A phenylalanine at the very end of the chain marked one edge of the binding site on this target, a tyrosine specific protein phosphatases domain-containing protein from Eubacteriales. Every structure and binding effect described here was computed, and none was measured.

Target sequence: MNERIKVIVMSRLEAYQYCKKHHDKPSAIISISTPYNIYDYCVFKSEENQVIDILELSFVDADEPESLDVNDIIAAEKDLLCDKDAERIVEFSKKYKDKLLIIHCDAGISRSSGIAAAILRHYTGDDAEIFDNYSYDPNMWCYFKTLKAFGDELF

Starting minibinder: MPLSDEEFEEYVRRAMELNSDVTDDEKLFFRLARFVKELVRANYSLSGRRDVYWDLFERLKELLRKRRR

Predicted starting complex, target first:
């Protein structure tokens, strides 16, 4: 019996490159877009790539309401990960906990890693793979909103 | 080099004073959580940061729970 969830954080480009390749095992993708960006490409499902489901979300990369996001645009609370979408993340992770779970945003640094850290903490008890990694700067709003959706009280 | 309990409490006290006009406890939590992230990134080596984050976030939550009572 293998209970370890497999979670991989990617940039948007890396996730797109993943979708273009043949894969032997099923995966599911949480795809995070920035509402005011325009993209030339997106993740997709096919028989060749074995991506079997995609959860599409759209929210900005800020750690709190009324702060600047990574593009120096003021983020209102409505522009951040909402509780309803955090619940959708949790339900998606439960549905695919025995599959490869890919989580991407634009850069693959903050939003996706914050969500990945919460998922790893919930299922394995250990999010050091994210927090101890120089490549990531986990988004605190995403991290704690996702933990809250798993049933953890903020305080 | 880890922060002492006294150093952490002083940093949080100062941050709470700077945010004394924030009445919503959830909004205050996230503002302080961002502050904790910046403290950890400035004061701790990468190795073992997870344990520091967990410790400091739990301390932050306790301070906010006491404020609610």
């Amino acid at each position: 019996m293998n209970e370890r969830i497999k979670v991989i954080v990617m940039s948007r480009l890396e996730a797109y490159q993943y979708c273009k390749k043949h894969h032997d095992k099923p995966s599911a993708i949480i795809s995070i877009s920035t509402p005011y960006n325009i993209y030339d490409y997106c993740v997709f499902k096919s028989e060749e790539n074995q991506v079997i489901d995609i959860l599409e979300l759209s929210f900005v990369d800020a750690d709190e309401p009324e702060s600047l996001d990574v593009n120096d645009i003021i983020a209102a609370e409505k522009d951040l990960l909402c509780d309803k979408d955090a619940e959708r993340i949790v339900e998606f992770s439960k549905k695919y906990k025995d599959k490869l779970l890919i989580i991407h945003c634009d850069a693959g640094i903050s939003r996706s890693s914050g969500i990945a850290a919460a998922i790893l903490r919930h299922y394995t008890g250990d999010d050091a793979e994210i927090f101890d990694n120089y490549s990531y700067d986990p988004n605190m709003w995403c991290y704690f909103k996702t933990l809250k959706a798993f049933g953890d009280e903020l305080f | 080099m880890p922060l002492s309990d006294e150093e952490f409490e002083e940093y949080v006290r100062r941050a709470m004073e700077l945010n004394s006009d924030v009445t919503d406890d959830e909004k205050l939590f996230f503002r302080l959580a961002r502050f904790v992230k910046e403290l950890v990134r400035a004061n701790y080596s990468l190795s073992g940061r997870r344990d520091v984050y967990w410790d400091l976030f739990e301390r932050l939550k306790e301070l906010l729970r006491k404020r609610r009572r």

The binder met the target with its second and third helices and the loop between them. Each mutant carried swaps in the binder and was compared with the baseline, the best design up to that point.

With S47->P, the modelled interface improved, and the mutant became the baseline. The loop serine had made no steady contact, and proline only grazed target D132, so any benefit may have come from stiffening the loop.

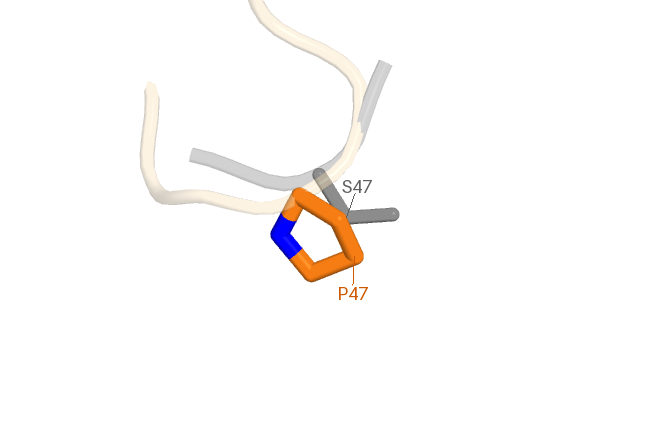
S47->P, with no target residue near enough to draw; in the close-ups, old side chains are gray, new ones orange and target residues blue. The close-ups each come from a single predicted structure, whose polar contacts are dashed; a bond that most other predictions lack is treated as absent in the text.

A33->L, R49->T and Y53->R together scored far below the baseline. No reliable pose emerged. A33 had rested against target F144 and Y53 against target F131, while the R49 backbone hydrogen-bonded to target D132. Extra bulk or a charge beside these rings may have fitted poorly.

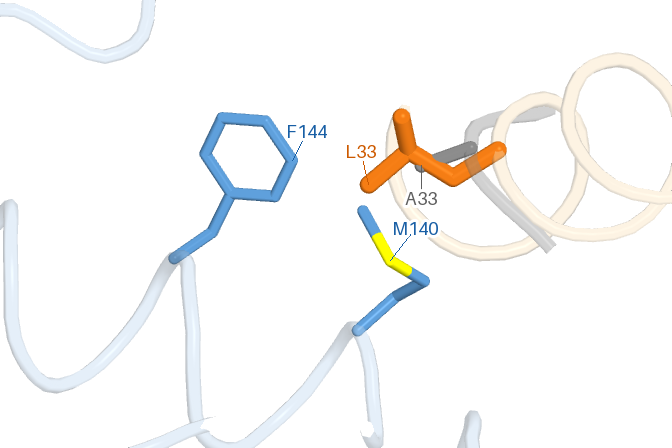
A33->L with target M140 and F144.

The combination of F29->M, R31->E and K61->R was computed to be highly unfavorable, leaving the binder's placement uncertain. F29 had touched target F144 and F155, and K61 target L154 and F155. R31 had formed a salt bridge with target E64, which a glutamate would be expected to repel.

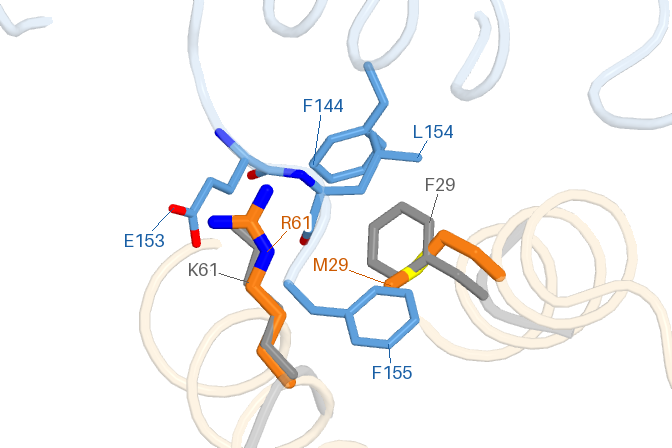
K61->R and F29->M, laid onto the earlier pose, with target F144, E153, L154 and F155.

For K61->F, R65->H and R68->F, the modelled interface deteriorated sharply, and no dependable pose was found. All three original residues had lain against target F155, with R68 also hydrogen-bonding to its backbone. Flexible, basic side chains may suit this chain end better than rings.

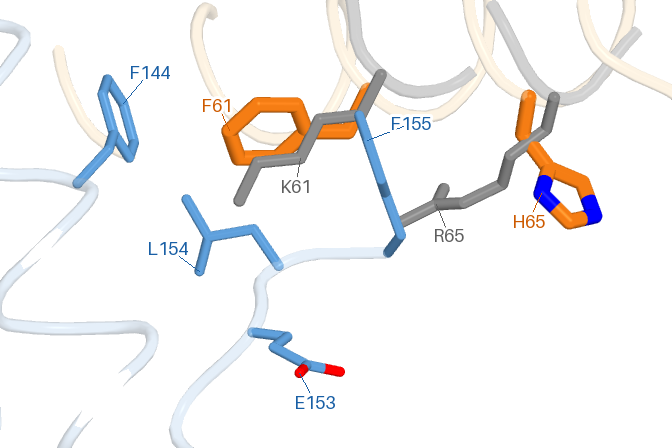
K61->F and R65->H with target F144, E153, L154 and F155.

A mutant with E38->G, L46->P and Y53->F was superior by the score, and all three swaps were carried forward. Position 38 made no steady contact either way. In the loop, P46 kept target D132 and Y134 but left N133, while F53 stayed on target F131, so the hydroxyl appeared dispensable. Elsewhere, A33 left target F144, R68 lost its hydrogen bond and E26 approached the like-charged target E77. These contacts did not explain the gain.

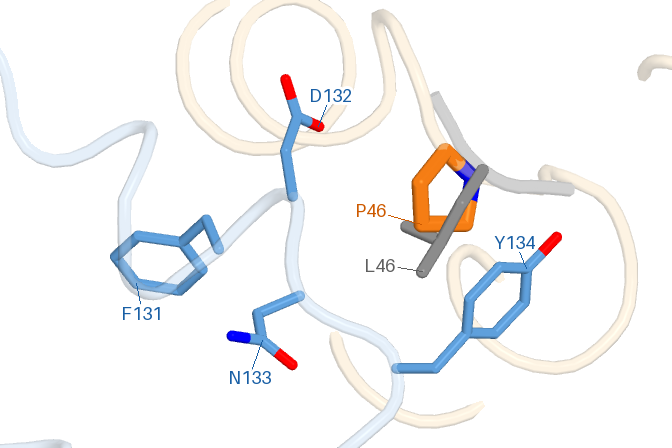
L46->P with target F131, D132, N133 and Y134.

D25->P, R50->A and W54->E scored above the baseline and formed the new one. P25 still touched target F155. A50 gave up the arginine's salt bridge to target D126 and contact with D127, but sat against A128, F131 and D132 and kept the backbone hydrogen bond to D132. W54 had leaned on target R121 and hydrogen-bonded to D127, whereas E54 formed a salt bridge with R121. Binder A33 also regained target F144, and E26 moved away from target E77. Better charge pairing was a plausible contributor, though no swap was isolated.

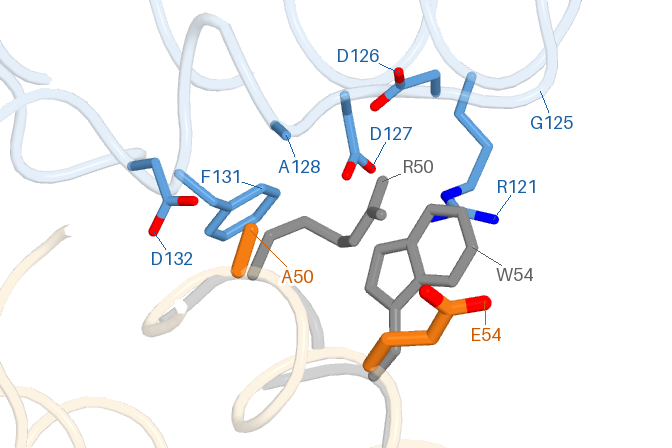
R50->A and W54->E with target R121, G125, D126, D127, A128, F131 and D132.

On its own, F57->W was far inferior by the score. The third-helix phenylalanine had nestled among target F131, M140 and F144. Tryptophan exchanged that packing for a hydrogen bond to the backbone of target L154, and binder E26 and K61 lost touch with L154. The larger ring probably did not fit the hydrophobic patch.

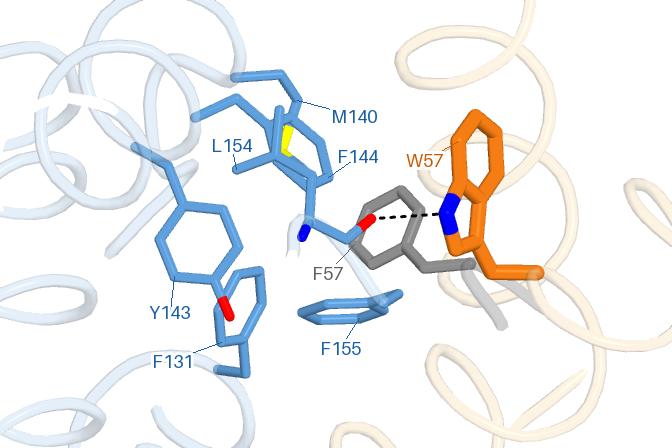
F57->W with target F131, M140, Y143, F144, L154 and F155.

F29->L, R31->Q and R34->W were computed to be strongly unfavorable, and gave no trustworthy pose. The set removed a ring from target F144, L154 and F155, along with both second-helix arginines that had paired with target E64.

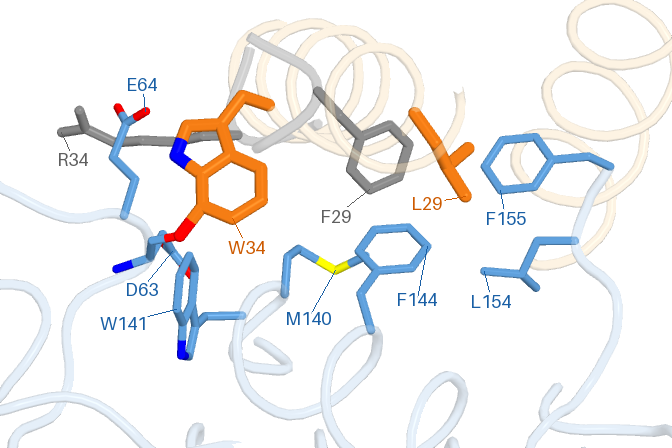
R34->W and F29->L with target D63, E64, M140, W141, F144, L154 and F155.

After E26->G, F29->L and A50->S, the modelled interface deteriorated greatly, without a settled pose. Glycine could not reproduce the salt bridge from E26 to target K148, and serine brought a polar group to a position beside target A128 and F131. F29->L recurred here, but was never tested alone.

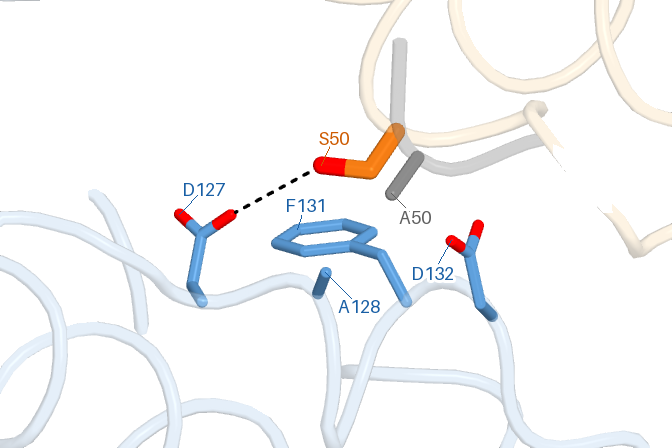
A50->S with target D127, A128, F131 and D132.

The mutant carrying E26->L, R31->K and L64->V scored far below the baseline. K31 preserved the salt bridge to target E64, and V64 still touched target F155. L26, however, moved to target F155 and had no charge to offer K148, while binder F29 and F30 both lost target L154. The glutamate may have helped position this end of the helix.

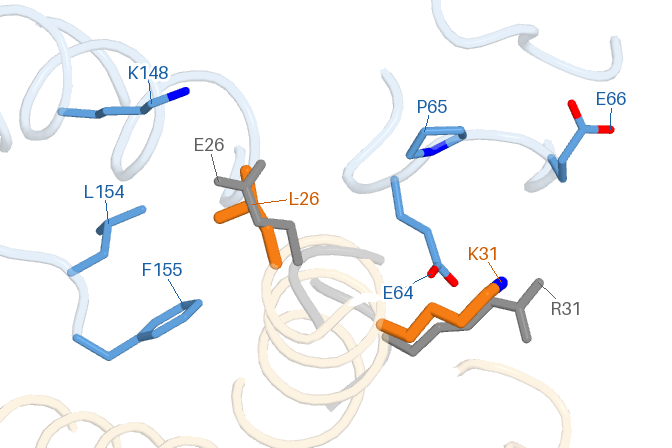
E26->L and R31->K with target E64, P65, E66, K148, L154 and F155.

P46->A, P47->Q and F57->Y proved much inferior by the score. A46 lost target D132 but hydrogen-bonded to Y134 through its backbone, and Q47 grazed D132 as proline had. Y57 kept target M140 and F144 but lost F131, and binder A50 stopped packing against target F131 and D132. A looser loop or the added hydroxyl could have been responsible.

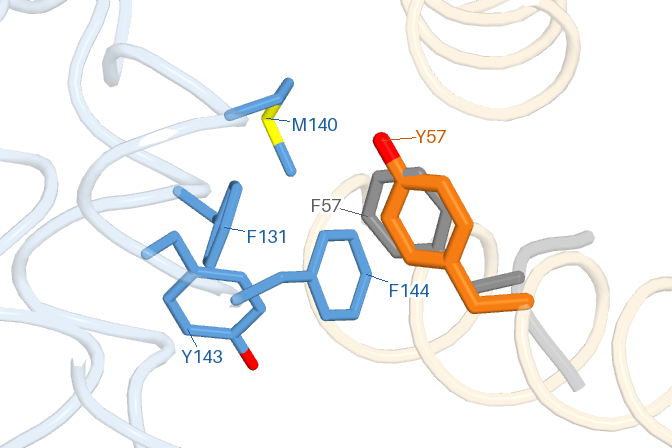
F57->Y with target F131, M140, Y143 and F144.

The single swap K37->M was computed to be very unfavorable. From the second helix, the lysine had bridged target D63 and D137, hydrogen-bonded to the P138 backbone and lain along M140. Methionine kept M140 and reached F131, but made none of the polar links. The charged tip therefore seemed to matter more than extra hydrophobic contact.

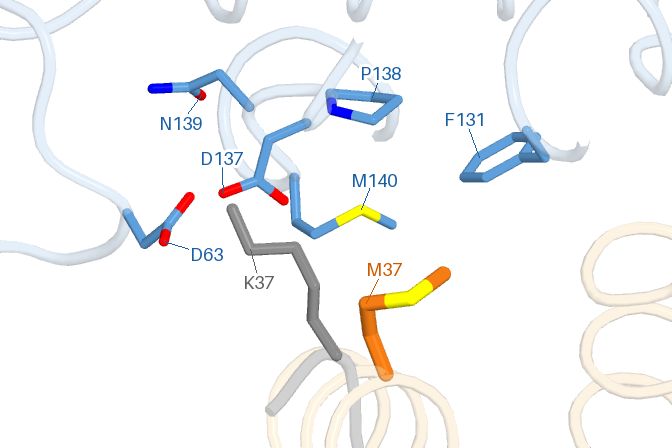
K37->M with target D63, F131, D137, P138, N139 and M140.

With R34->G, L64->M and R65->E, the design fell far below the baseline in score and could not be placed with confidence. R34 had contacted target D63 and paired with E64, and binder L64 and R65 had flanked target F155. Glycine may also have weakened the helix, and the set made the binder less positive.

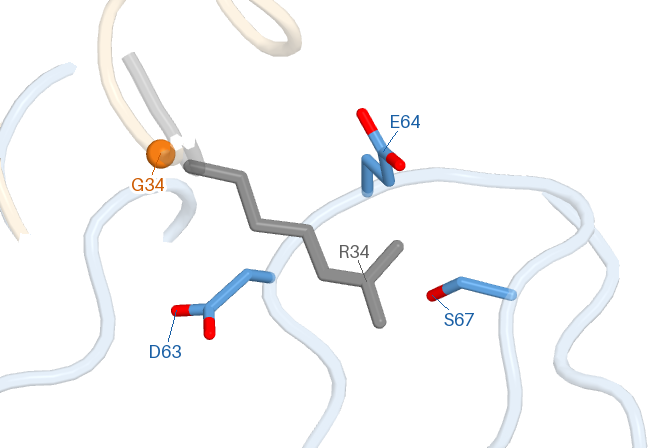
R34->G with target D63, E64 and S67.

E26->Y, R34->K and R49->Q made the modelled interface deteriorate severely. Y26 lay against target L154 and F155 without the K148 salt bridge, and K34 kept target D63 but lost E64. Q49 preserved the backbone bond to target D132, while binder R41 lost its salt bridge to target D137. The missing ion pairs probably outweighed the new packing.

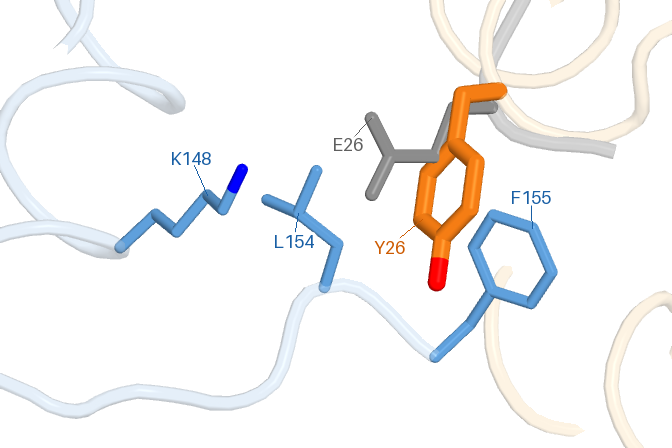
E26->Y with target K148, L154 and F155.

Combining K37->R, R41->S and R65->L was far inferior by the score, and no convincing pose remained. Serine was too short and uncharged to replace R41 at target D137 and the Y136 backbone. Arginine kept the charge at position 37, but perhaps not the fit, and leucine removed a charge beside target F155.

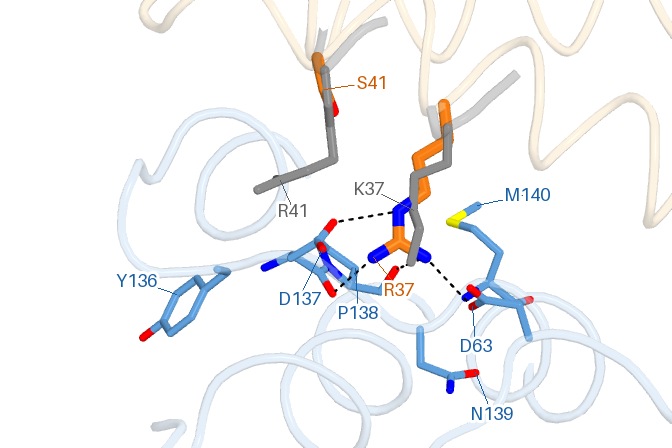
K37->R and R41->S with target D63, Y136, D137, P138, N139 and M140.

E26->Q, K61->H and R65->K scored far below the baseline. Q26 lost the salt bridge to target K148 and only brushed W141 and K145. H61 barely reached target L154 and F155, and K65 made no steady contact. Binder P25 and F29 left target F155 as F57 and E58 met it, suggesting that the packing around the terminus had shifted.

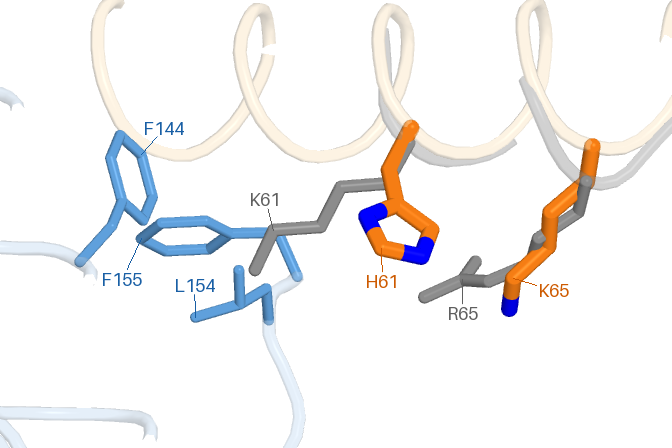
K61->H and R65->K with target F144, L154 and F155.

P25->D, A50->R and F53->L were computed to be unfavorable. D25 still touched target F155 and L53 still touched target F131, although binder F57 lost F131. R50 gained a salt bridge to target D127 and a hydrogen bond to the G125 backbone, but came close to the like-charged R121. Repulsion and poorer packing may have offset those gains.

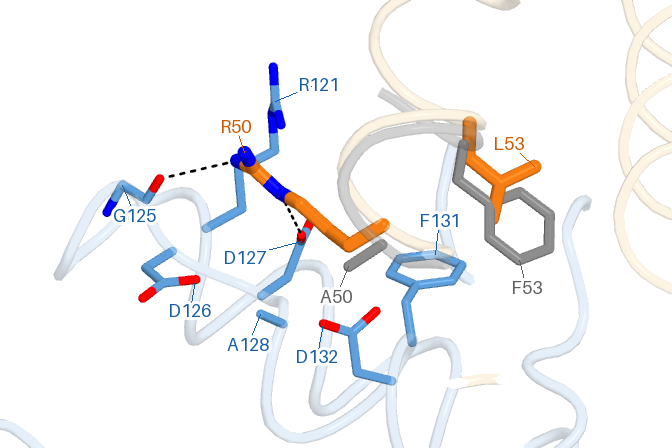
A50->R and F53->L with target R121, G125, D126, D127, A128, F131 and D132.

The best design carried D25->P, E38->G, L46->P, S47->P, R50->A, Y53->F and W54->E. It scored far above the start and had a confidently predicted interface.

Final sequence: MPLSDEEFEEYVRRAMELNSDVTDPEKLFFRLARFVKGLVRANYSPPGRADVFEDLFERLKELLRKRRR

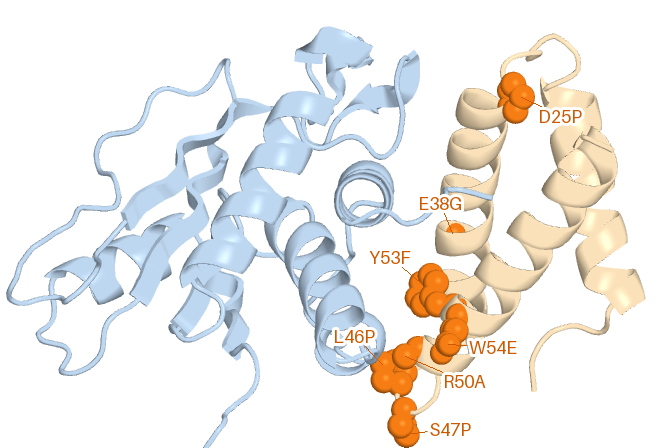
The final complex, with the target pale blue, the binder pale orange and side chains that differ from the start as orange spheres.

For this target, the predictions favored a hydrophobic center ringed by matched charges. Binder F29, F30, A33, F53 and F57 covered target F131, M140, W141, F144, L154 and F155. The clearest preferences, from single swaps, were phenylalanine over tryptophan at 57, lysine over methionine at 37 and proline over serine at 47. Grouped swaps more tentatively supported arginines at 31, 34 and 41 facing target E64 and D137, glutamates at 26 and 54 facing target K148 and R121, proline at 46 and alanine at 50. They also favored keeping binder K61, L64, R65 and R68 around target F155. The modelling argued against enlarging the ring at 57, trading salt bridges for hydrophobic contact in the second helix, and placing like charges together.